The target is a DinB-like domain-containing protein.

Target sequence: MNLLQASLTGGAAFREVDALLGDLTYDEARHPAVPHTLAELIAHLRVTTRASLDLVTGQAQEWPDDLDVWPAPPATEAEFDALLTDLRLMLAEASALARDPSSRARDVLTDLAVHNAYHWGQVALLRRQAGTEFEEVFE

The site is largely helical, running from target Arg106 to Gln129, with additions from the N-terminal region and nearby loops. It mixes charged, polar and nonpolar side chains. The binder is a 67-residue minibinder of two helices joined by a loop.

Starting binder sequence: SKEEELLWELLEEQDEFHQEVLALIKAARNSDDGGEGDADETFKLLQELFKFFEEVIEEYDDALLQQ

The two are predicted to dock like this:
């Protein structure tokens, strides 16, 4: 696993995405937060990761002009669980494509990794704040 | 609350550092040096970004323990 692959799924000196997201519940994700809830962040990450994968695979030639990058968050637990599963599968796909990428794919996947890393920092801090009341169970 | 104020301060620090790293990666990509050297520098910057975020989380945890 190279550094770009690790950056897309975590583990390159930061928490792995599976550890960061694996126990995230809809109740925690919809808890009010500013600027965004965890559910809004996950929806945002799913949309932007999908768009980046489409550029890498050639299903899109350029970033869509009017992409809604901040879609409405999921309204139910089932919708959130599906969204989270989709995102984790897309990140695994991105990591697989990063194994030996073309120069163009490398640039797109690097931009994705940088964008997602910022949001992984947000997710970690927001979950740490939300999880502080349950710290004893976690640690 | 103090925990919320600390969280907001740390989120701002993450955003500022993220913007710096993004700018450096874009500058390295626009360099006329060739592709493979750029990729290595970009990966180094990604690693530095992740290490910074780990330090921010540890700072938050340490601040809570100091209370």
């Amino acid at each position: 696993m190279n550094l770009l692959q690790a950056s897309l799924t975590g583990g390159a000196a930061f928490r792995e995405v599976d550890a960061l997201l694996g126990d995230l519940t809809y109740d925690e994700a919809r808890h009010p937060a500013v600027p965004h809830t965890l559910a809004e962040l996950i929806a945002h990450l799913r949309v932007t990761t999908r768009a980046s994968l489409d550029l890498v695979t050639g299903q899109a030639q350029e970033w869509p002009d009017d992409l809604d990058v901040w879609p409405a968050p999921p309204a139910t637990e089932a919708e959130f669980d599906a969204l989270l599963t989709d995102l984790r599968l897309m990140l695994a796909e991105a990591s697989a494509l990063a194994r030996d990428p073309s120069s163009r794919a490398r640039d797109v996947l690097t931009d994705l990794a940088v964008h997602n890393a910022y949001h992984w920092g947000q997710v970690a801090l927001l979950r740490r704040q939300a999880g502080t009341e349950f710290e004893e169970v976690f640690e | 609350s103090k925990e919320e104020e600390l969280l907001w301060e740390l989120l701002e620090e993450q955003d500022e550092f993220h913007q710096e790293v993004l700018a450096l990666i874009k500058a390295a990509r626009n360099s006329d040096d060739g592709g493979e050297g750029d990729a290595d520098e970009t990966f180094k910057l990604l690693q530095e970004l992740f290490k910074f975020f780990e330090e921010v989380i540890e700072e938050y945890d340490d601040a809570l323990l100091q209370q």

All structures and outcomes here are computed predictions, not measurements. Each variant is built on and compared with the working design, the best so far. At first this is the starting binder, which has no reliable placement on the target. Substitutions always refer to the binder.

## Variant 1: positions 11 and 43

L11E/F43I gives a predicted loss of affinity. Helix 1 trades a leucine for an acid, and helix 2 an aromatic ring for a smaller, branched side chain. Neither binder is placed with confidence, so contacts cannot say which change matters.

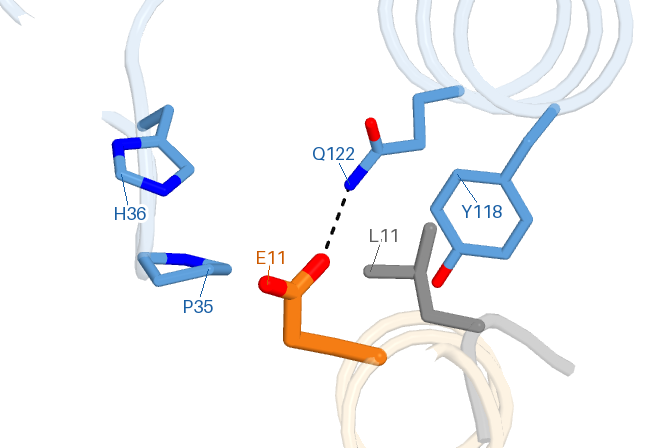
L11E near target Pro35, Tyr118 and Gln122, with the old binder laid onto the new pose; the old side chain is gray, the new one orange and target residues blue. Here and below, any dashes link polar atoms that lie close in one sampled model; some don't hold up in repeat predictions, and the text doesn't count them.

## Variant 2: two glutamines

The Q14R/Q47E form is predicted to grip the target less tightly. Two neutral amides become charged, one positive on helix 1 and one negative on helix 2. The pose remains too uncertain to identify a partner for either.

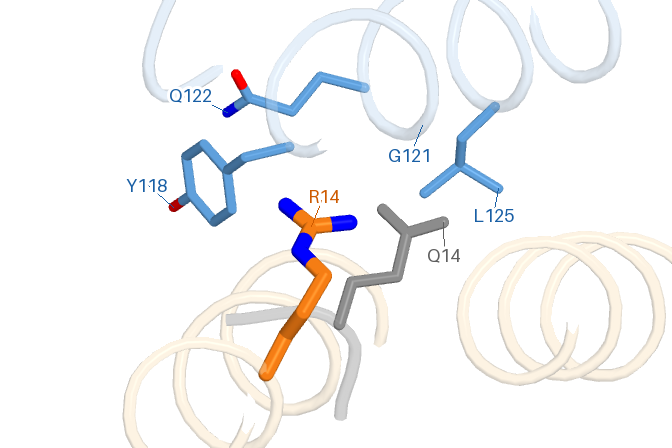
Q14R with target Tyr118, Gly121, Gln122 and Leu125.

## Variant 3: position 46

L46E is computed to be affinity-reducing. No dependable contacts are available, but the single substitution suggests that this helix 2 position prefers a nonpolar side chain, since a carboxylate is costly to withdraw from water.

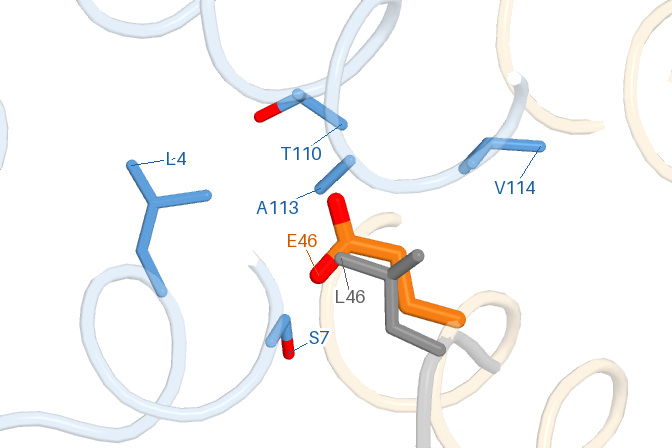
L46E with target Ser7, Thr110, Ala113 and Val114.

## Variant 4: positions 14, 53 and 54

Q14Y/F53H/E54I lowers predicted affinity. Helix 1 gains a bulky phenol, while helix 2 takes a more polar ring and exchanges an acid for a hydrocarbon. With the binding geometry unresolved, the three effects cannot be separated.

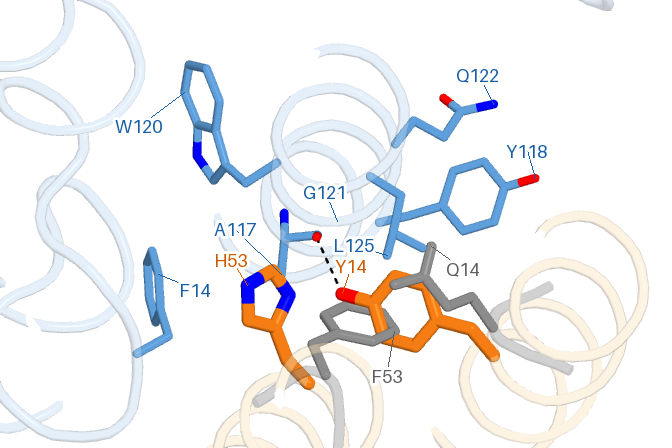
F53H and Q14Y with target Phe14, Tyr118, Trp120 and Leu125.

## Variant 5: position 8

The W8E form is expected to hold the target about as tightly as the working design, and is not kept. Replacing a large indole on helix 1 with an acid makes little difference, suggesting that this still unplaced binder depends little on its Trp8.

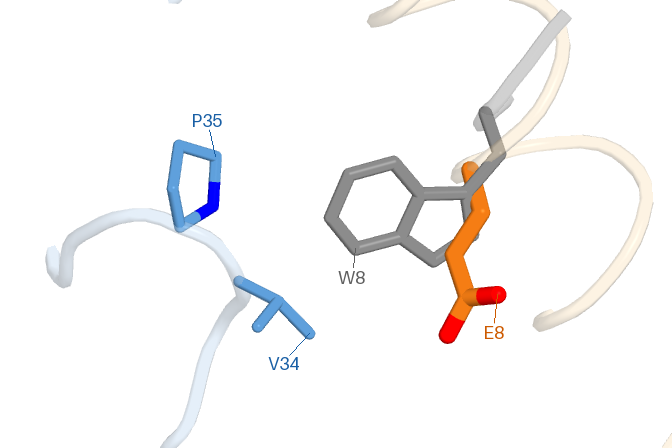
W8E beside target Val34 and Pro35.

## Variant 6: the end of helix 2

I57K/D61G/L64M is modelled as affinity-reducing. A nonpolar side chain becomes charged, an acid gives way to glycine, and a leucine becomes methionine. Glycine may loosen the helix, but there is no trustworthy pose against which to test that idea.

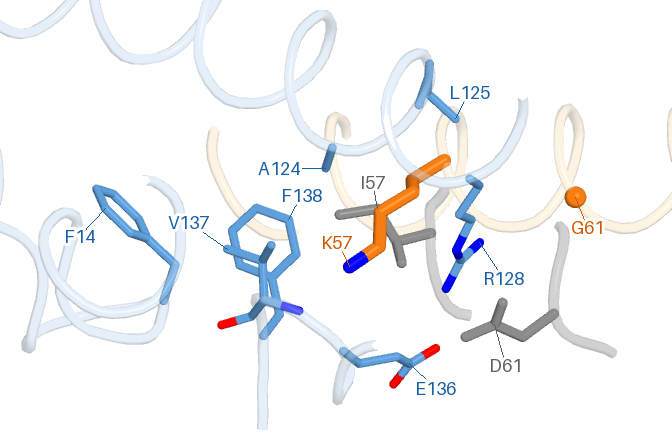
I57K and D61G with target Ala124, Leu125, Arg128 and Phe138.

## Variant 7: position 29

R29S brings a predicted affinity loss. Serine has neither the reach nor the positive charge of arginine, so one or both may be useful at this end of helix 1. The contacts remain undefined.

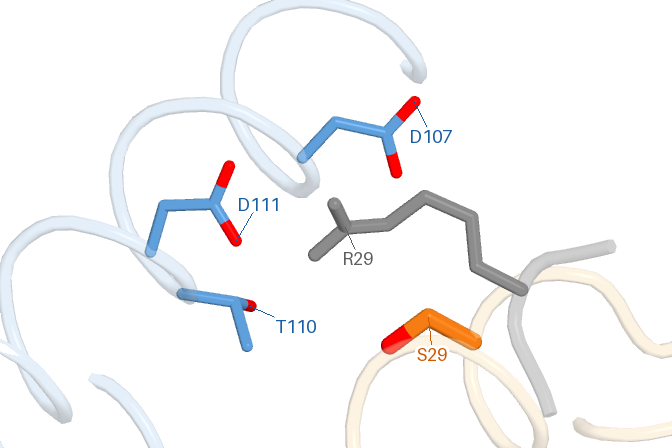
R29S with target Asp107, Thr110 and Asp111.

## Variant 8: positions 43 and 46

The F43E/L46N form has a weaker predicted grip. Two hydrophobic residues a turn apart on helix 2 become polar. This plausibly erases a continuous nonpolar patch, although neither binder docks reliably.

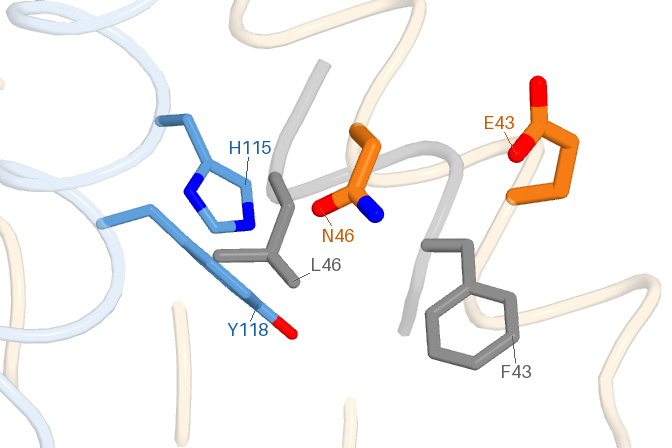
L46N and F43E with target His115 and Tyr118, the old binder laid onto the new pose.

## Variant 9: position 50

F50V is classed as affinity-reducing in the prediction, again without a settled pose. Valine keeps this helix 2 position nonpolar, so the loss may reflect its smaller size, its lack of a ring or its poorer helix propensity.

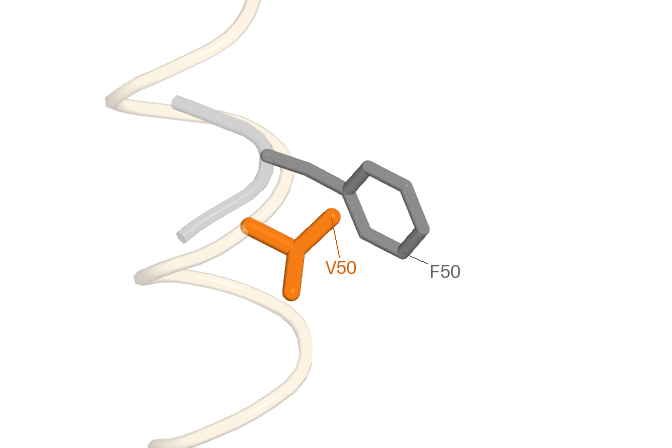
F50V, with the old binder laid onto the new pose and no target residue near enough to draw.

## Variant 10: positions 29 and 54

R29F/E54K leads to a loss of computed affinity. Helix 1 loses a positive charge, and a negative charge on helix 2 is reversed. Contacts offer no explanation, though the result agrees with R29S in suggesting a role for the arginine.

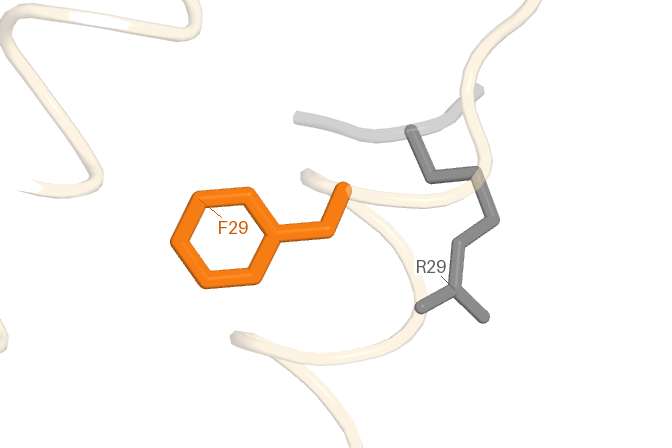
R29F, with the old binder superposed on the new pose and no target residue within drawing range.

## Variant 11: positions 14 and 39

The Q14N/A39L form is predicted to bind less tightly. An amide on helix 1 shortens by one carbon, and the start of helix 2 gains bulk. Placement is still uncertain, and either change could be responsible.

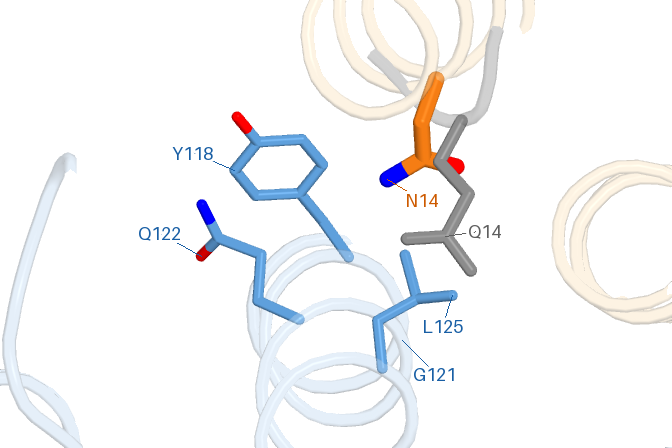
Q14N with target Tyr118, Gly121, Gln122 and Leu125.

## Variant 12: positions 15 and 53

D15W/F53M is computed to reduce affinity. An indole replaces an acid on helix 1, while a flexible thioether replaces a ring on helix 2. No reliable contacts account for the loss, and the starting binder remains the working design.

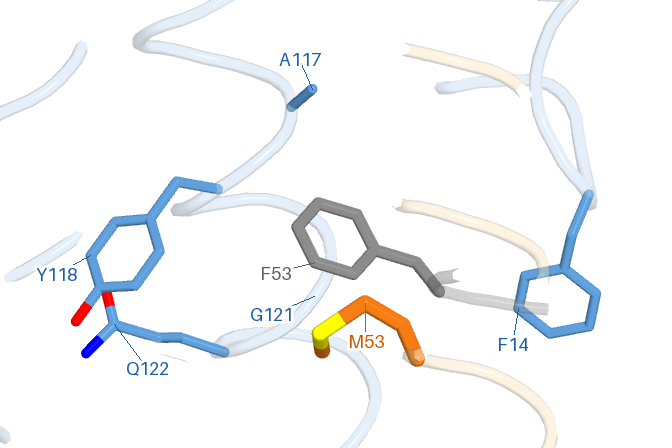
F53M with target Phe14, Ala117, Tyr118 and Gly121.

## Variant 13: position 49

L49M gives a predicted gain in affinity. Where the leucine form had no defined pose, binder Met49 on helix 2 now rests against target Val114. Methionine is also nonpolar but is unbranched and more flexible, which may let the helix settle onto the target. This variant becomes the working design.

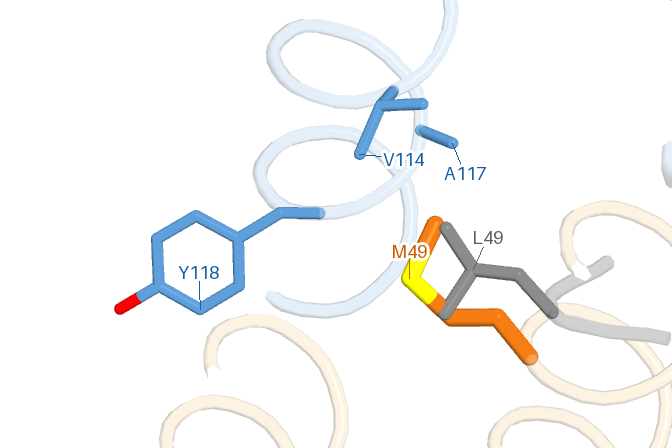
L49M with target Val114, Ala117 and Tyr118.

## Variant 14: positions 21, 56 and 60

The V21N/V56R/Y60R form is predicted to grip far less tightly. In the working design, binder Val21 on helix 1 only grazes target Val114. On helix 2, binder Val56 and Tyr60 both cover target Leu125, and the tyrosine also lies against target Arg128.

After substitution, the binder can no longer be placed with confidence. Two arginines would plausibly suit the leucine poorly and repel target Arg128, although V21N may contribute too. The variant is discarded.

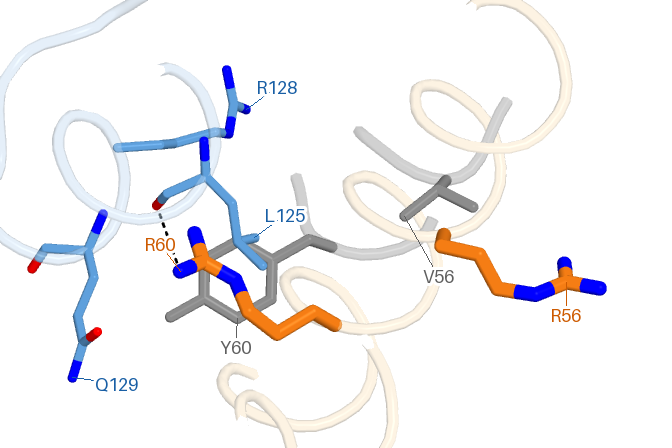
Y60R and V56R with target Leu125, Arg128 and Gln129.

## Variant 15: positions 11, 18 and 39

L11Q/H18Y/A39H is modelled as strongly affinity-enhancing. On helix 1, binder Leu11 lay against target Gln122 and Leu125. Its replacement, glutamine, hydrogen-bonds to target Gln122 and the backbone of target Val34. An amide can both donate and accept hydrogen bonds without burying a charge, which may distinguish it from the glutamate of variant 1.

Binder Tyr18 keeps the histidine's contacts with target Val114 and Tyr118 and adds target His115. On helix 2, binder His39 reaches target Arg106, where alanine had no steady partner.

Elsewhere, binder Glu4 and Leu7 meet target Val34, and binder Asp15 hydrogen-bonds to target Tyr118. Binder Gln14, Met49 and Phe53 lose their packing against target Gly121, Val114 and Ala117, respectively. No single substitution can take the credit, and all three enter the working design.

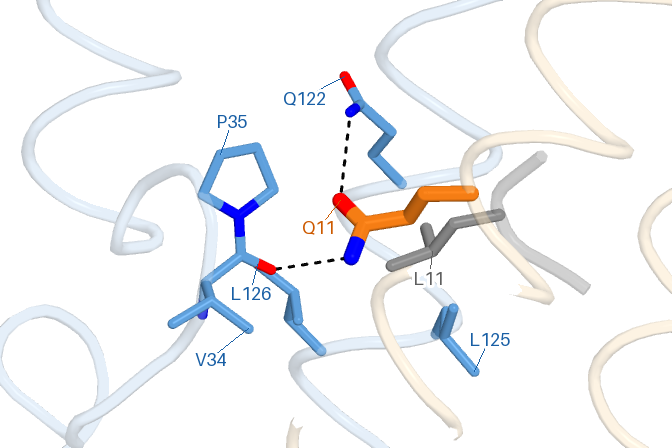
L11Q with target Val34, Pro35, Gln122 and Leu125.

## Variant 16: positions 14 and 15

Q14M/D15K raises predicted affinity. Binder Gln14 gives up a hydrogen bond to the backbone of target Gly121, and the methionine spreads across target Tyr118, Gly121, Gln122 and Leu125. Glycine leaves a hollow on a helix surface, which a flexible nonpolar chain may fill better than the arginine, tyrosine or asparagine tried earlier alongside other changes.

Binder Lys15 still lies against target Tyr118 but lacks the aspartate's hydrogen bond. Binder Lys26 gains a salt bridge to target Asp111, binder Ile57 reaches target Leu125, and binder Leu7 exchanges target Gln129 for Ala33. Binder Leu10 and Ile25 lose touch with target Leu125 and Val114, respectively. The new packing and ion pair appear to outweigh these losses, and both substitutions are carried forward.

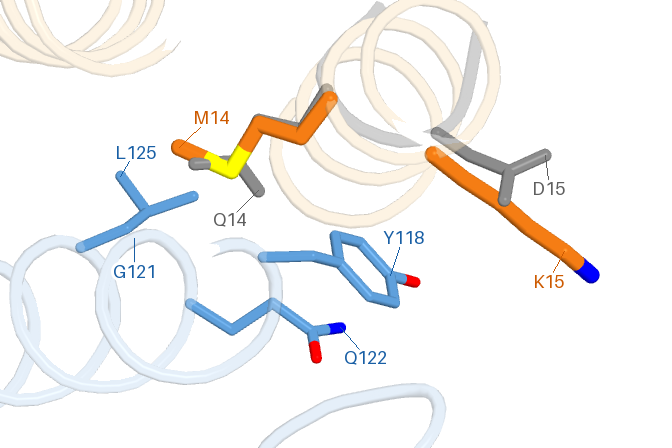
Q14M and D15K with target Tyr118, Gly121, Gln122 and Leu125.

## Variant 17: the loop and helix 2

The E36D/F43L/M49L form is expected to hold the target less tightly. Binder loop position 36 has no steady partner with either acid. Binder Phe43 spans target Leu3, Ala12 and Ala13, whereas leucine reaches only Leu3. Restoring leucine at binder position 49 moves its contact from target Ala117 to Val114.

Other contacts shift as well: binder Leu46 leaves target Ser7, and target Ala13 passes from binder Gln47 to Phe50. The lost ring and the reversal of L49M are both plausible causes, and the working design stands.

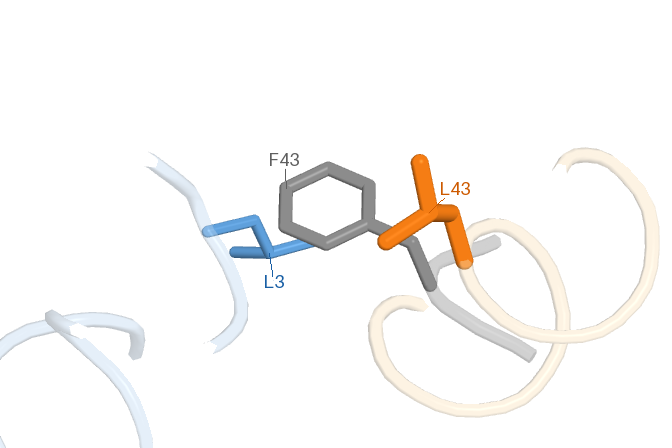
F43L beside target Leu3, with the old binder laid onto the new pose.

## Variant 18: positions 7 and 53

L7V/F53N is computed to be roughly affinity-neutral. Binder Leu7 touches target Ala33, Val34, Leu125 and Leu126, while the shorter valine meets target Leu125 and Gln129. Binder Phe53 lies against target Tyr118, Gly121 and Phe138, while asparagine meets target Phe14 and Gly121 and hydrogen-bonds to the backbone of target Ala117.

Nearby, binder Leu10 takes over from Met14 at target Leu125, and binder Val21 from Leu22 at target Val114. Gains and losses may simply cancel, and the variant is not adopted.

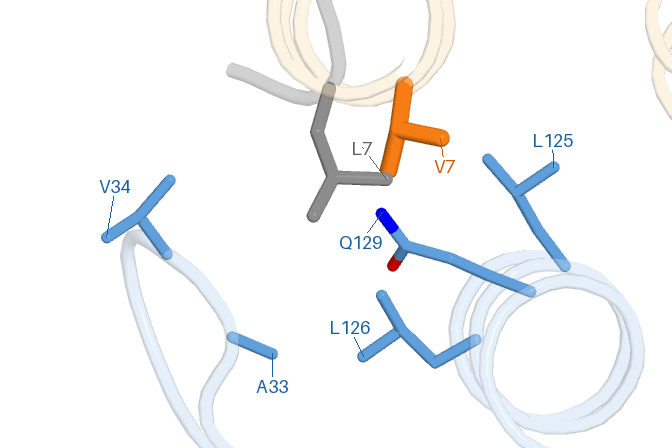
L7V with target Ala33, Val34, Leu125, Leu126 and Gln129.

## The resulting design

The best design is variant 16, which carries L11Q/Q14M/D15K/H18Y/A39H/L49M. It is predicted to bind far better than the starting binder, and its interface is modelled with confidence.

Final binder sequence: SKEEELLWELQEEMKEFYQEVLALIKAARNSDDGGEGDHDETFKLLQEMFKFFEEVIEEYDDALLQQ

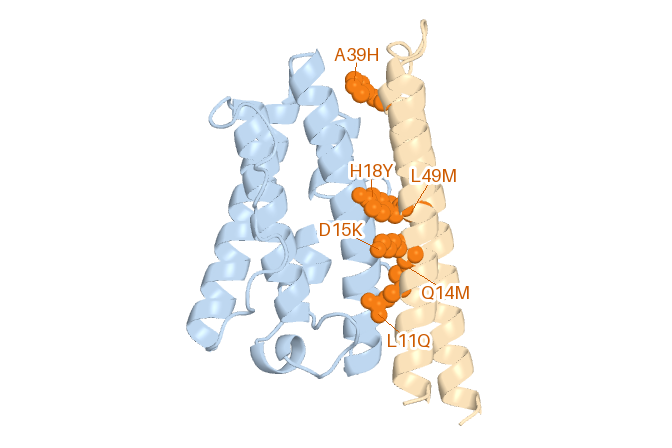
The whole final complex, with the target pale blue, the binder pale orange and side chains that differ from the start as orange spheres.

## What the target wants

The predictions favor two helices that lay nonpolar side chains along the target surface from Val114 to Leu125, with polar partners at the edges. On helix 1, they favor a neutral amide at binder position 11 for target Gln122 and the Val34 backbone, a flexible nonpolar chain at 14 over target Gly121, and tyrosine at 18 against target Val114, His115 and Tyr118. Each arrived with other substitutions, so these individual preferences are inferred.

On helix 2, methionine at binder position 49, finally resting on target Ala117, is the one gain isolated by a single substitution. The final contacts also suggest reasons for earlier losses. Binder Phe43 covers target Leu3, Ala12 and Ala13, binder Leu46 meets target Ser7 and Val114, and binder Phe50 sits among target Phe14, Trp120 and Phe138. Aromatic rings appear preferred at 43 and 50, and a nonpolar chain at 46. Further along, binder Ile57 and Tyr60 cover target Leu125 and Arg128.

At the edges, the modelled charges are complementary. Binder Arg29 pairs with target Asp107 and Asp111, binder Lys26 with target Asp111, and binder Asp61 with target Arg128, while binder His39 hydrogen-bonds to target Arg106.

Binder positions 7, 8 and 53 tolerate some change in the settings tested. The predictions argue against removing binder Arg29, shrinking its Phe43 or Phe50, or making position 46 polar, and, on the evidence of combined substitutions, against placing positive charges at binder positions 56, 57 and 60, near target Leu125 and Arg128.